# Changing an antibody Fv against a DUF4224 domain-containing protein

Target sequence: METEILSDEELAELTGYKARAYQRRWLIDRHWVFVESRGKRPLVGRMYARMKLGVISPTIADPNPPPAAPAWTPDFSRVN

Starting Fv: VH: QVQLQESGPGLVKPSQTLSLTCSFSGFSLSTDRITVGWIRQPSGKGLEWLAYILLSGLTAYNPSLKSRLTISKDTSKNQVSLKITSVTAADTAVYFCARIVNLILVYWGQGTLVTVSS VL: DIQMTQSTSSLSASVGDRVTITCRASQRIRIYLAWYQQKPGKAVKLLIYYASSLQSGVPSRFSGSGSGTDYTLTISSLQQEDFATYFCQQNFDTPWTFGQGTKLEIK

In silico complex, binder last:
């Protein structure tokens, strides 16, 4: 069954990590757009992921628009 | 030991579709949860990653080939396939399949040469 | 796309020498770097993953180091069978990319 959000298994395969903190760091380090559930689970859109992975090349709307300088800098001072 | 074997046409004419197959011995795609990627090496040049397909079926492609790539798996035949449409002389290379473990290309096949020539 | 640069295309060394091969990424890739060995007519062999972890079955004379953008593969005491071409590869982000290779020639 294909859903609009990547499954936990798909996210673990994509990032190589089962742990949420490592998955979030993987996504942040690569400037992926995602939201967090209440338990800080990363929620990644399936269509967005396909675009980032070179599967889909949309002609009408780009869910990842031309880059601007990041407004946010993650704090990695406590990461092992 | 896991072994991978590439199979391809050897010679392909320009504008045609190149089809490659990766076959596995000693395990089954349906039961052994295999992740596979494809890499090529043009003569006298470096290695170029082409695509992977994850256990879930999630795929990734090198955008430099401008959507000419399709990777798929056939669990009934125990095979993973790669197709490249509209080939040119620039697609002449040795093509490798490899088993991916934790997003690392761990076990590689021996490679198969494909020549694109009129 | 992340470019991987191996500035040295070939090296010559003698059996017993310590050899270092370098690789530079065009941006930070943290630990997401692997080293491969390619010999003519042979399957490509994984040596090092995650920048410094030794793959099972690889002799302990091979080691990897580095972080950020600068990485090295070291062979502590070169053996006759180490004649090959060595490639670095990043798996930080797709497209995964390789360095151009460093051919190691043994005198």
């Amino acid at each position: 069954m294909e859903t609009e959000i990547l499954s936990d298994e798909e996210l673990a395969e994509l990032t190589g990590y089962k742990a949420r903190a490592y998955q979030r760091r993987w996504l942040i380090d690569r400037h992926w757009v995602f939201v967090e559930s209440r338990g800080k689970r990363p929620l990644v859109g399936r269509m967005y992921a396909r675009m980032k992975l070179g599967v889909i090349s949309p002609t009408i709307a780009d869910p990842n628009p031309p880059p601007a300088a990041p407004a946010w800098t993650p704090d990695f001072s406590r990461v092992n | 030991q896991v072994q991978l074997q590439e199979s391809g046409p050897g010679l392909v004419k320009p504008s045609q579709t190149l089809s490659l197959t990766c076959s596995f011995s000693g395990f089954s795609l349906s039961t052994d949860r295999i992740t596979v990627g494809w890499i090529r090496q043009p003569s006298g040049k470096g290695l170029e990653w082409l695509a992977y397909i994850l256990l879930s079926g999630l795929t990734a492609y090198n955008p430099s080939l401008k959507s000419r790539l399709t990777i798929s798996k056939d669990t009934s035949k125990n095979q993973v396939s790669l197709k490249i449409t509209s080939v040119t002389a620039a697609d002449t290379a040795v093509y490798f399949c490899a088993r991916i473990v934790n997003l690392i290309l761990v076990y590689w096949g021996q490679g198969t040469l494909v020549t694109v020539s009129s | 796309d992340i470019q991987m640069t191996q500035s040295t295309s070939s090296l010559s060394a003698s059996v017993g020498d310590r050899v270092t091969i370098t690789c530079r990424a065009s941006q930070r890739i943290r630990i997401y770097l692997a080293w491969y060995q390619q010999k003519p007519g042979k399957a490509v062999k994984l040596l090092i993953y995650y920048a410094s972890s030794l793959q099972s079955g690889v002799p302990s004379r091979f080691s990897g180091s580095g972080s950020g953008t600068d990485y090295t593969l070291t062979i502590s005491s070169l053996q006759q069978e180490d004649f090959a071409t060595y490639f670095c590869q990043q798996n930080f982000d797709t497209p995964w990319t390789f360095g151009q290779g460093t051919k190691l020639e043994i005198k």

The site on this DUF4224 domain-containing protein has three parts. An acidic helix carrying target Glu9, Glu10 and Glu13 faces residues 54 to 56 of the antibody's heavy chain (HC), in CDR-H2. A mostly nonpolar stretch, target Leu53 to Val55, meets HC Leu58, Ala60 and Tyr61. The light chain (LC) reaches target Tyr17, Asp29 and Arg30.

All complexes here are computed models, so every binding outcome is a prediction rather than a measurement. Numbering is sequential along each chain and follows no antibody scheme. Each step starts from, and is compared with, the parent sequence, meaning the best design so far.

## Step 1: HC L54P

HC L54P reduces predicted binding. In the parent sequence, HC Leu54 rests against target Glu13, while the variant cannot be placed reliably on the target. Proline restricts the backbone and lacks leucine's reach, so it may distort CDR-H2. Leucine stays.

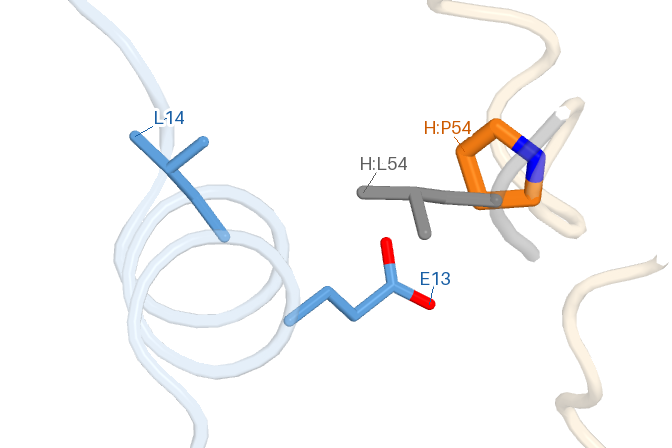
HC L54P laid onto the parent's pose near target Glu13 and Leu14, with the old side chain gray, the new one orange and target residues blue. Only one of the repeated predictions is pictured each time, with dashes for its possible hydrogen bonds; only those that persist from model to model count as bonds in the text.

## Step 2: HC N102K

With HC N102K, predicted affinity increases greatly. Neither asparagine nor lysine keeps a steady contact with the target from this CDR-H3 position, so contacts do not explain the gain. An effect on loop shape or long-range attraction to the acidic helix is possible. The change enters the parent sequence.

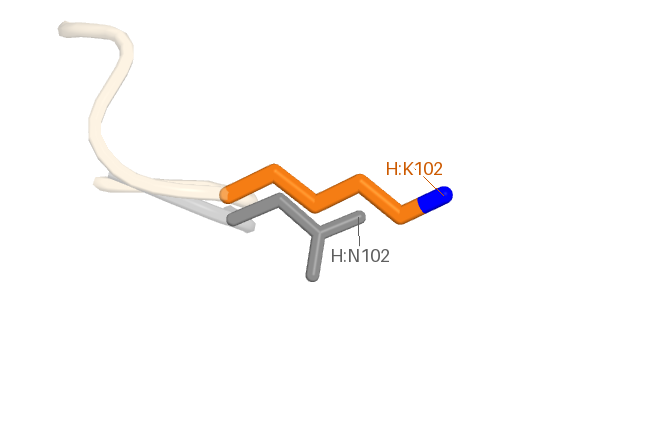
HC N102K, with no target residue near enough to draw.

## Step 3: HC L103H and LC F92Q

Together, HC L103H and LC F92Q decrease predicted affinity. HC Leu103 lies against target Thr15, whereas histidine hydrogen-bonds to the backbone of target Leu14 and touches Trp26. LC Gln92 keeps the backbone hydrogen bond to target Arg30 but loses phenylalanine's packing against target Asp29 and Arg30.

The pose also shifts, and LC Tyr32 trades its hydrogen bond to target Tyr17 for one to Asp29. The new contacts apparently fail to repay those lost, and neither change is kept.

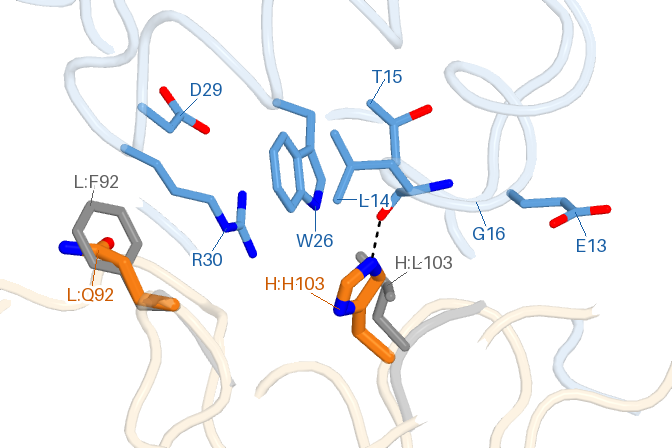
HC L103H and LC F92Q, with the parent laid onto the new pose, near target Glu13 to Gly16, Trp26, Asp29 and Arg30.

## Step 4: HC R33Y and S56V

Predicted binding is sharply reduced by HC R33Y with S56V. In the parent sequence, HC Arg33 only grazes target Glu9, while HC Ser56 sits against target Glu10 and hydrogen-bonds to Glu13 through both backbone and side chain. The variant has no dependable pose. Losing the serine hydroxyl is a plausible cause, but the tyrosine may also contribute. Both changes are dropped.

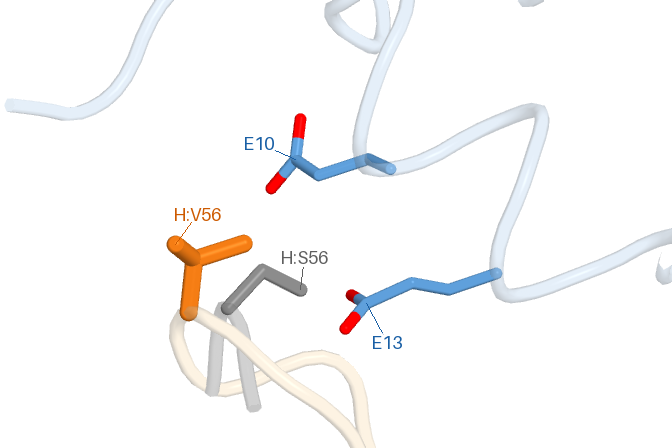
HC S56V laid onto the parent's pose beside target Glu10 and Glu13.

## Step 5: HC L54D and LC Y32F

Combining HC L54D with LC Y32F greatly decreases predicted affinity, and the variant's placement is uncertain. Aspartate puts a negative charge where leucine meets target Glu13, and phenylalanine lacks the hydroxyl that bonds LC Tyr32 to target Tyr17. Either could be costly, so the parent sequence stands.

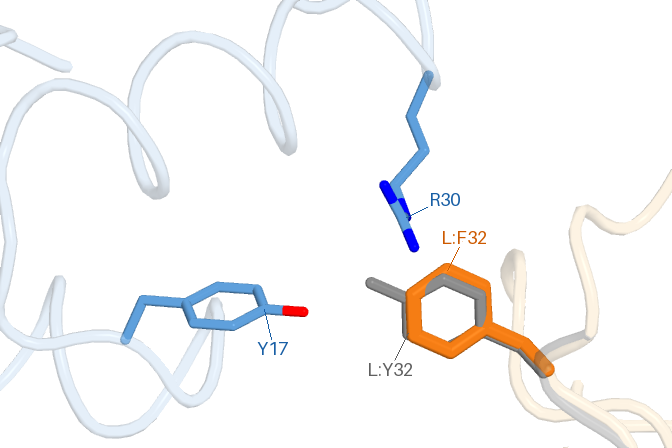
LC Y32F laid onto the parent's pose near target Tyr17 and Arg30.

## Step 6: HC T59I

HC T59I improves predicted binding. Threonine only brushes target Leu53 and Val55, whereas isoleucine settles against Val55. Elsewhere, HC Leu103 loses contact with target Thr15. A nonpolar side chain probably suits this hydrophobic stretch better than a hydroxyl does. The change is carried forward.

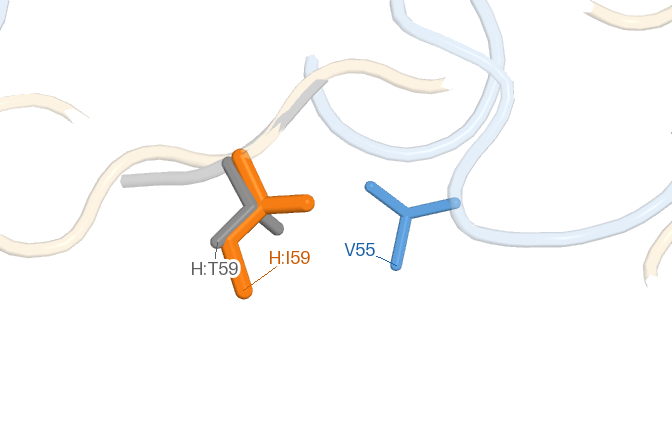
HC T59I beside target Val55.

## Step 7: LC R30Y and F92S

Predicted affinity decreases steeply with LC R30Y and F92S. LC Tyr30 still touches target Asp29, but a hydrogen bond replaces the salt bridge. LC Ser92 keeps the backbone bond to target Arg30 and adds another hydrogen bond, yet gives up the ring's packing on target Asp29 and Arg30.

As in step 3, losing that ring may matter, although neither step isolates it. The pair is set aside.

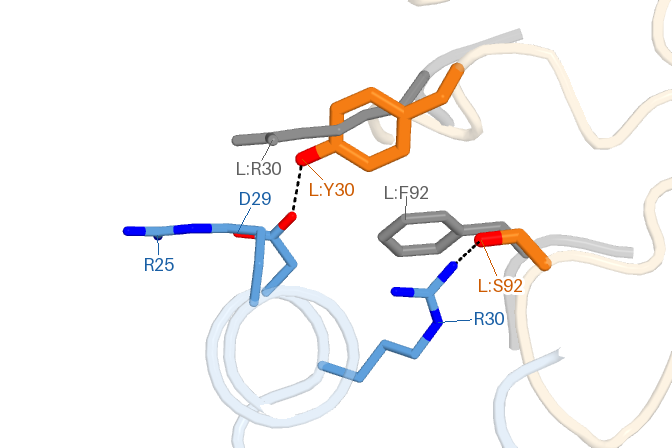
LC R30Y and F92S near target Arg25, Asp29 and Arg30.

## Step 8: HC L54H and L55M

HC L54H with L55M strongly reduces predicted binding. Both leucines engage target Glu13, HC Leu54 by packing and HC Leu55 through a backbone hydrogen bond. The variant yields no trustworthy pose, so disruption of this part of CDR-H2 is only an inference. Both leucines remain.

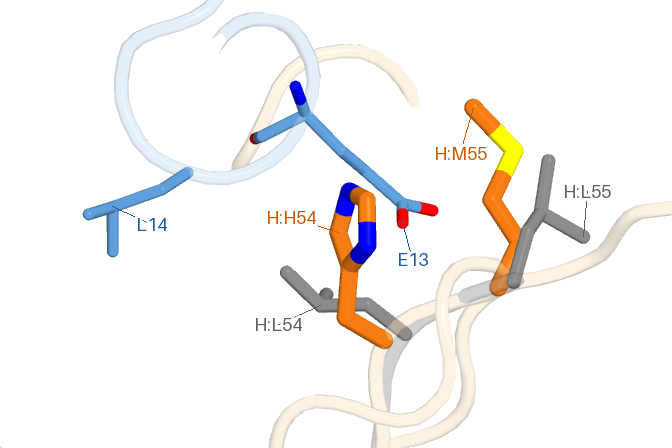
HC L54H and L55M laid onto the parent's pose near target Glu13 and Leu14.

## Step 9: LC F92W and D93E

Predicted binding is essentially unchanged by LC F92W and D93E. Tryptophan reproduces phenylalanine's contacts with target Asp29 and Arg30, which suggests that either aromatic ring can serve. LC Glu93 makes less contact with target Arg30 than aspartate does, and LC Arg30 loses its packing against target Asp29. The parent sequence is retained.

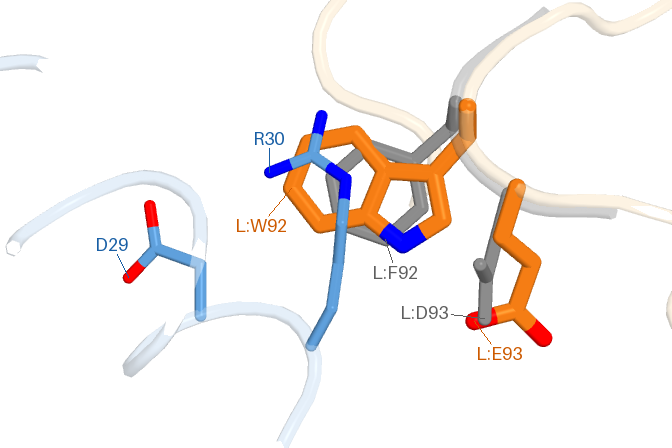
LC F92W and D93E beside target Asp29 and Arg30.

## Step 10: HC T35H

Predicted affinity increases with HC T35H. Threonine at this CDR-H1 position scarcely reaches target Glu13, while the larger histidine lies against it. HC Leu103 also regains target Thr15, though HC Leu55 loses its backbone bond to Glu13. Better filling of the space beside the glutamate may account for the gain, and the change joins the parent sequence.

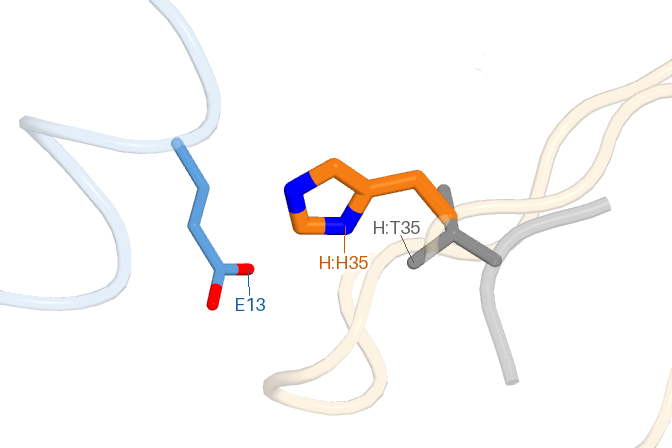
HC T35H beside target Glu13.

## Step 11: HC L54I

HC L54I causes a large decrease in predicted affinity. Isoleucine still touches target Glu13, and HC Arg33 even gains a salt bridge to that residue. However, HC Leu58 loses contact with target Leu14 and Leu53, as does LC Asp93 with target Arg30.

Isoleucine branches closer to the backbone than leucine, which may push the loop out of its fit. Even a conservative change can disturb distant contacts, and leucine is kept.

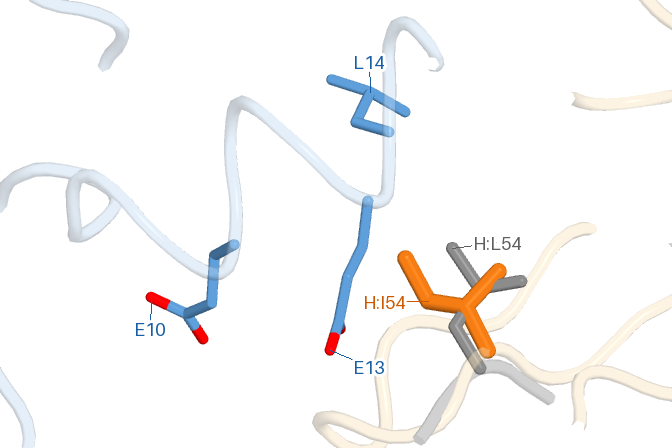
HC L54I near target Glu10, Glu13 and Leu14.

## Step 12: LC R30N

LC R30N leaves predicted binding about the same. Arginine's packing and salt bridge with target Asp29 give way to a hydrogen bond, so a neutral polar partner appears sufficient. This suggests that the loss in step 7 owes more to LC Ser92 or the bulk of LC Tyr30 than to the missing charge. Arginine stays.

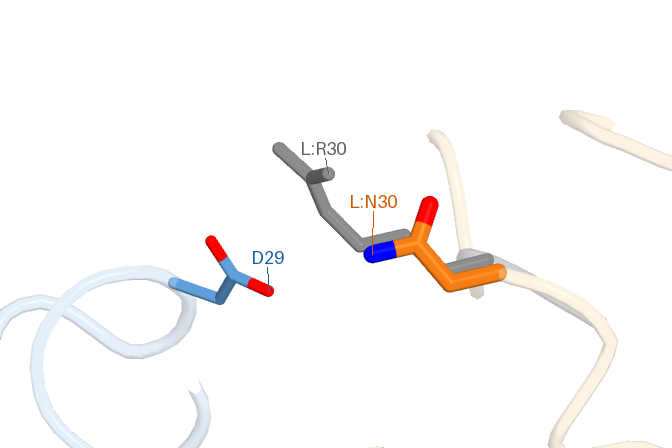
LC R30N beside target Asp29.

## Step 13: HC R33F

With HC R33F, predicted binding is greatly reduced. No reliable pose emerges, and arginine's marginal contact with target Glu9 does not explain so large an effect. Its charge may complement the acidic helix, or an aromatic ring may fit CDR-H1 poorly. Either reading also fits step 4, and the change is rejected.

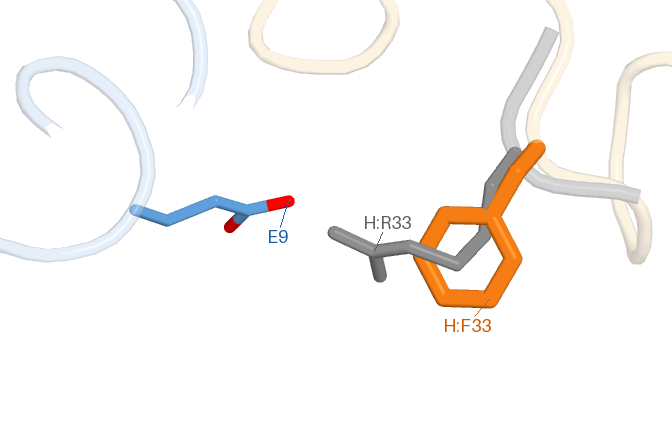
HC R33F laid onto the parent's pose near target Glu9.

## Step 14: HC L58I

Predicted affinity holds roughly steady with HC L58I. Leucine rests on target Leu14 and Leu53, whereas isoleucine leans on target Glu10. The swap that is so costly at HC position 54 is tolerated here, perhaps because the side chain finds another surface. The parent sequence keeps leucine.

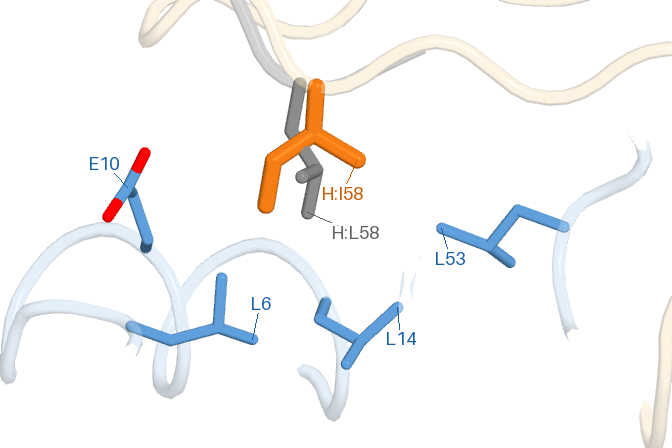
HC L58I among target Leu6, Glu10, Leu14 and Leu53.

## Step 15: HC I59V

HC I59V makes no clear difference to predicted binding. The shorter valine only skims target Leu53 and Val55, much as threonine does. The gain in step 6 may therefore reflect nonpolar character more than close packing against Val55. Isoleucine remains.

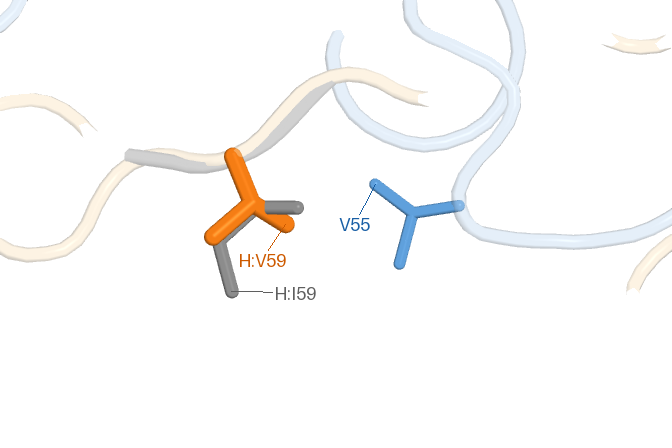
HC I59V beside target Val55.

## Step 16: HC S56R

HC S56R sharply decreases predicted affinity. Serine now sits against target Glu9 and still holds Glu13 through backbone and side-chain hydrogen bonds, while the variant cannot be positioned with confidence. Although its charge suits the helix, arginine is probably too large to replace a small hydroxyl at close range. Serine stays.

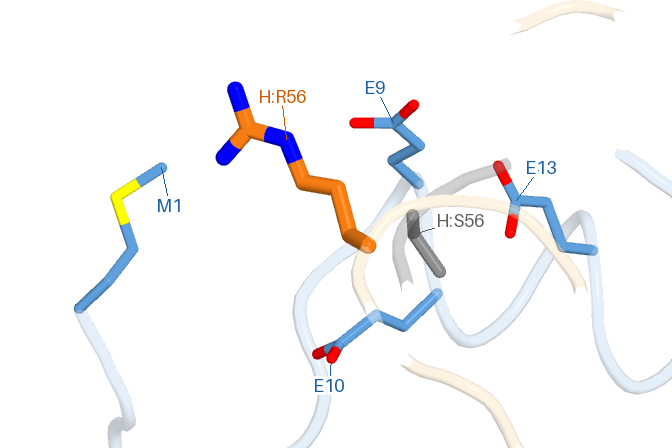
HC S56R laid onto the parent's pose near target Met1, Glu9, Glu10 and Glu13.

## Step 17: HC L55R and LC I31G

Predicted binding is improved by HC L55R with LC I31G. HC Leu55 hardly reaches target Glu9 and Glu13, but arginine forms salt bridges with both. LC position 31 has no lasting target contact before or after. The salt bridges are the likelier explanation, though the two changes are not tested separately. Both are carried forward.

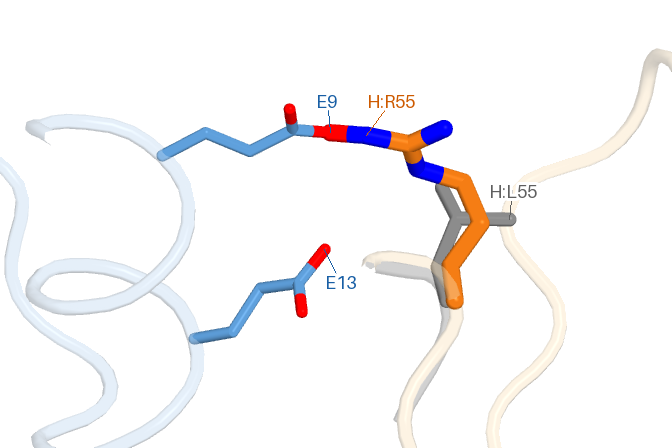
HC L55R beside target Glu9 and Glu13.

## The resulting sequence

The best design overall carries HC T35H, L55R, T59I and N102K, plus LC I31G. Its predicted affinity is far higher than that of the starting Fv, and its interface is modeled with confidence.

Final Fv: VH: QVQLQESGPGLVKPSQTLSLTCSFSGFSLSTDRIHVGWIRQPSGKGLEWLAYILRSGLIAYNPSLKSRLTISKDTSKNQVSLKITSVTAADTAVYFCARIVKLILVYWGQGTLVTVSS VL: DIQMTQSTSSLSASVGDRVTITCRASQRIRGYLAWYQQKPGKAVKLLIYYASSLQSGVPSRFSGSGSGTDYTLTISSLQQEDFATYFCQQNFDTPWTFGQGTKLEIK

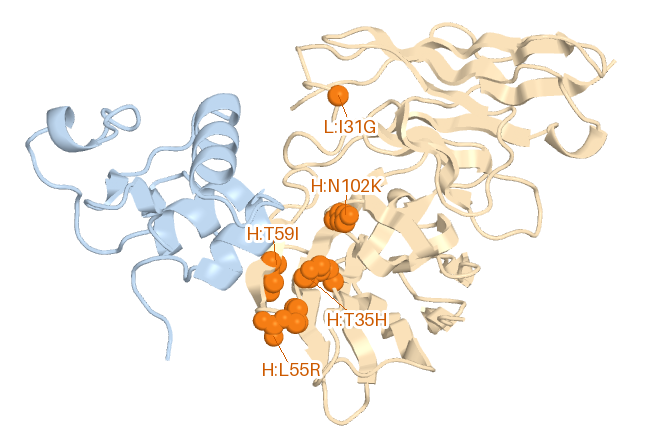
The whole final complex, with the target pale blue, the binder pale orange and side chains that differ from the start shown as orange spheres.

## What this target wants from a binder

At the acidic helix, the predictions favor a close fit around target Glu13: histidine at HC 35, leucine specifically at HC 54 and a small hydrogen-bonding serine at HC 56. Positive charge needs careful placement, since arginine bridges target Glu9 and Glu13 from HC 55 but is strongly disfavored at HC 56. HC Arg33 and Lys102 are also preferred, despite little or no direct contact.

Along target Leu53 to Val55, the models favor nonpolar residues and allow more freedom of shape, with leucine or isoleucine at HC 58 and isoleucine or valine at HC 59. HC Ala60 and Tyr61 also contact this stretch, but no step varies them.

On the light chain, the favored designs have an aromatic ring at LC 92 against target Asp29 and Arg30, arginine or asparagine at LC 30, and LC Tyr32 bonded to target Tyr17. The evidence for LC 32 and 92 comes only from paired changes. The predictions argue against replacing HC Leu54, enlarging HC Ser56, placing an aromatic residue at HC 33 and, less certainly, removing the ring at LC 92.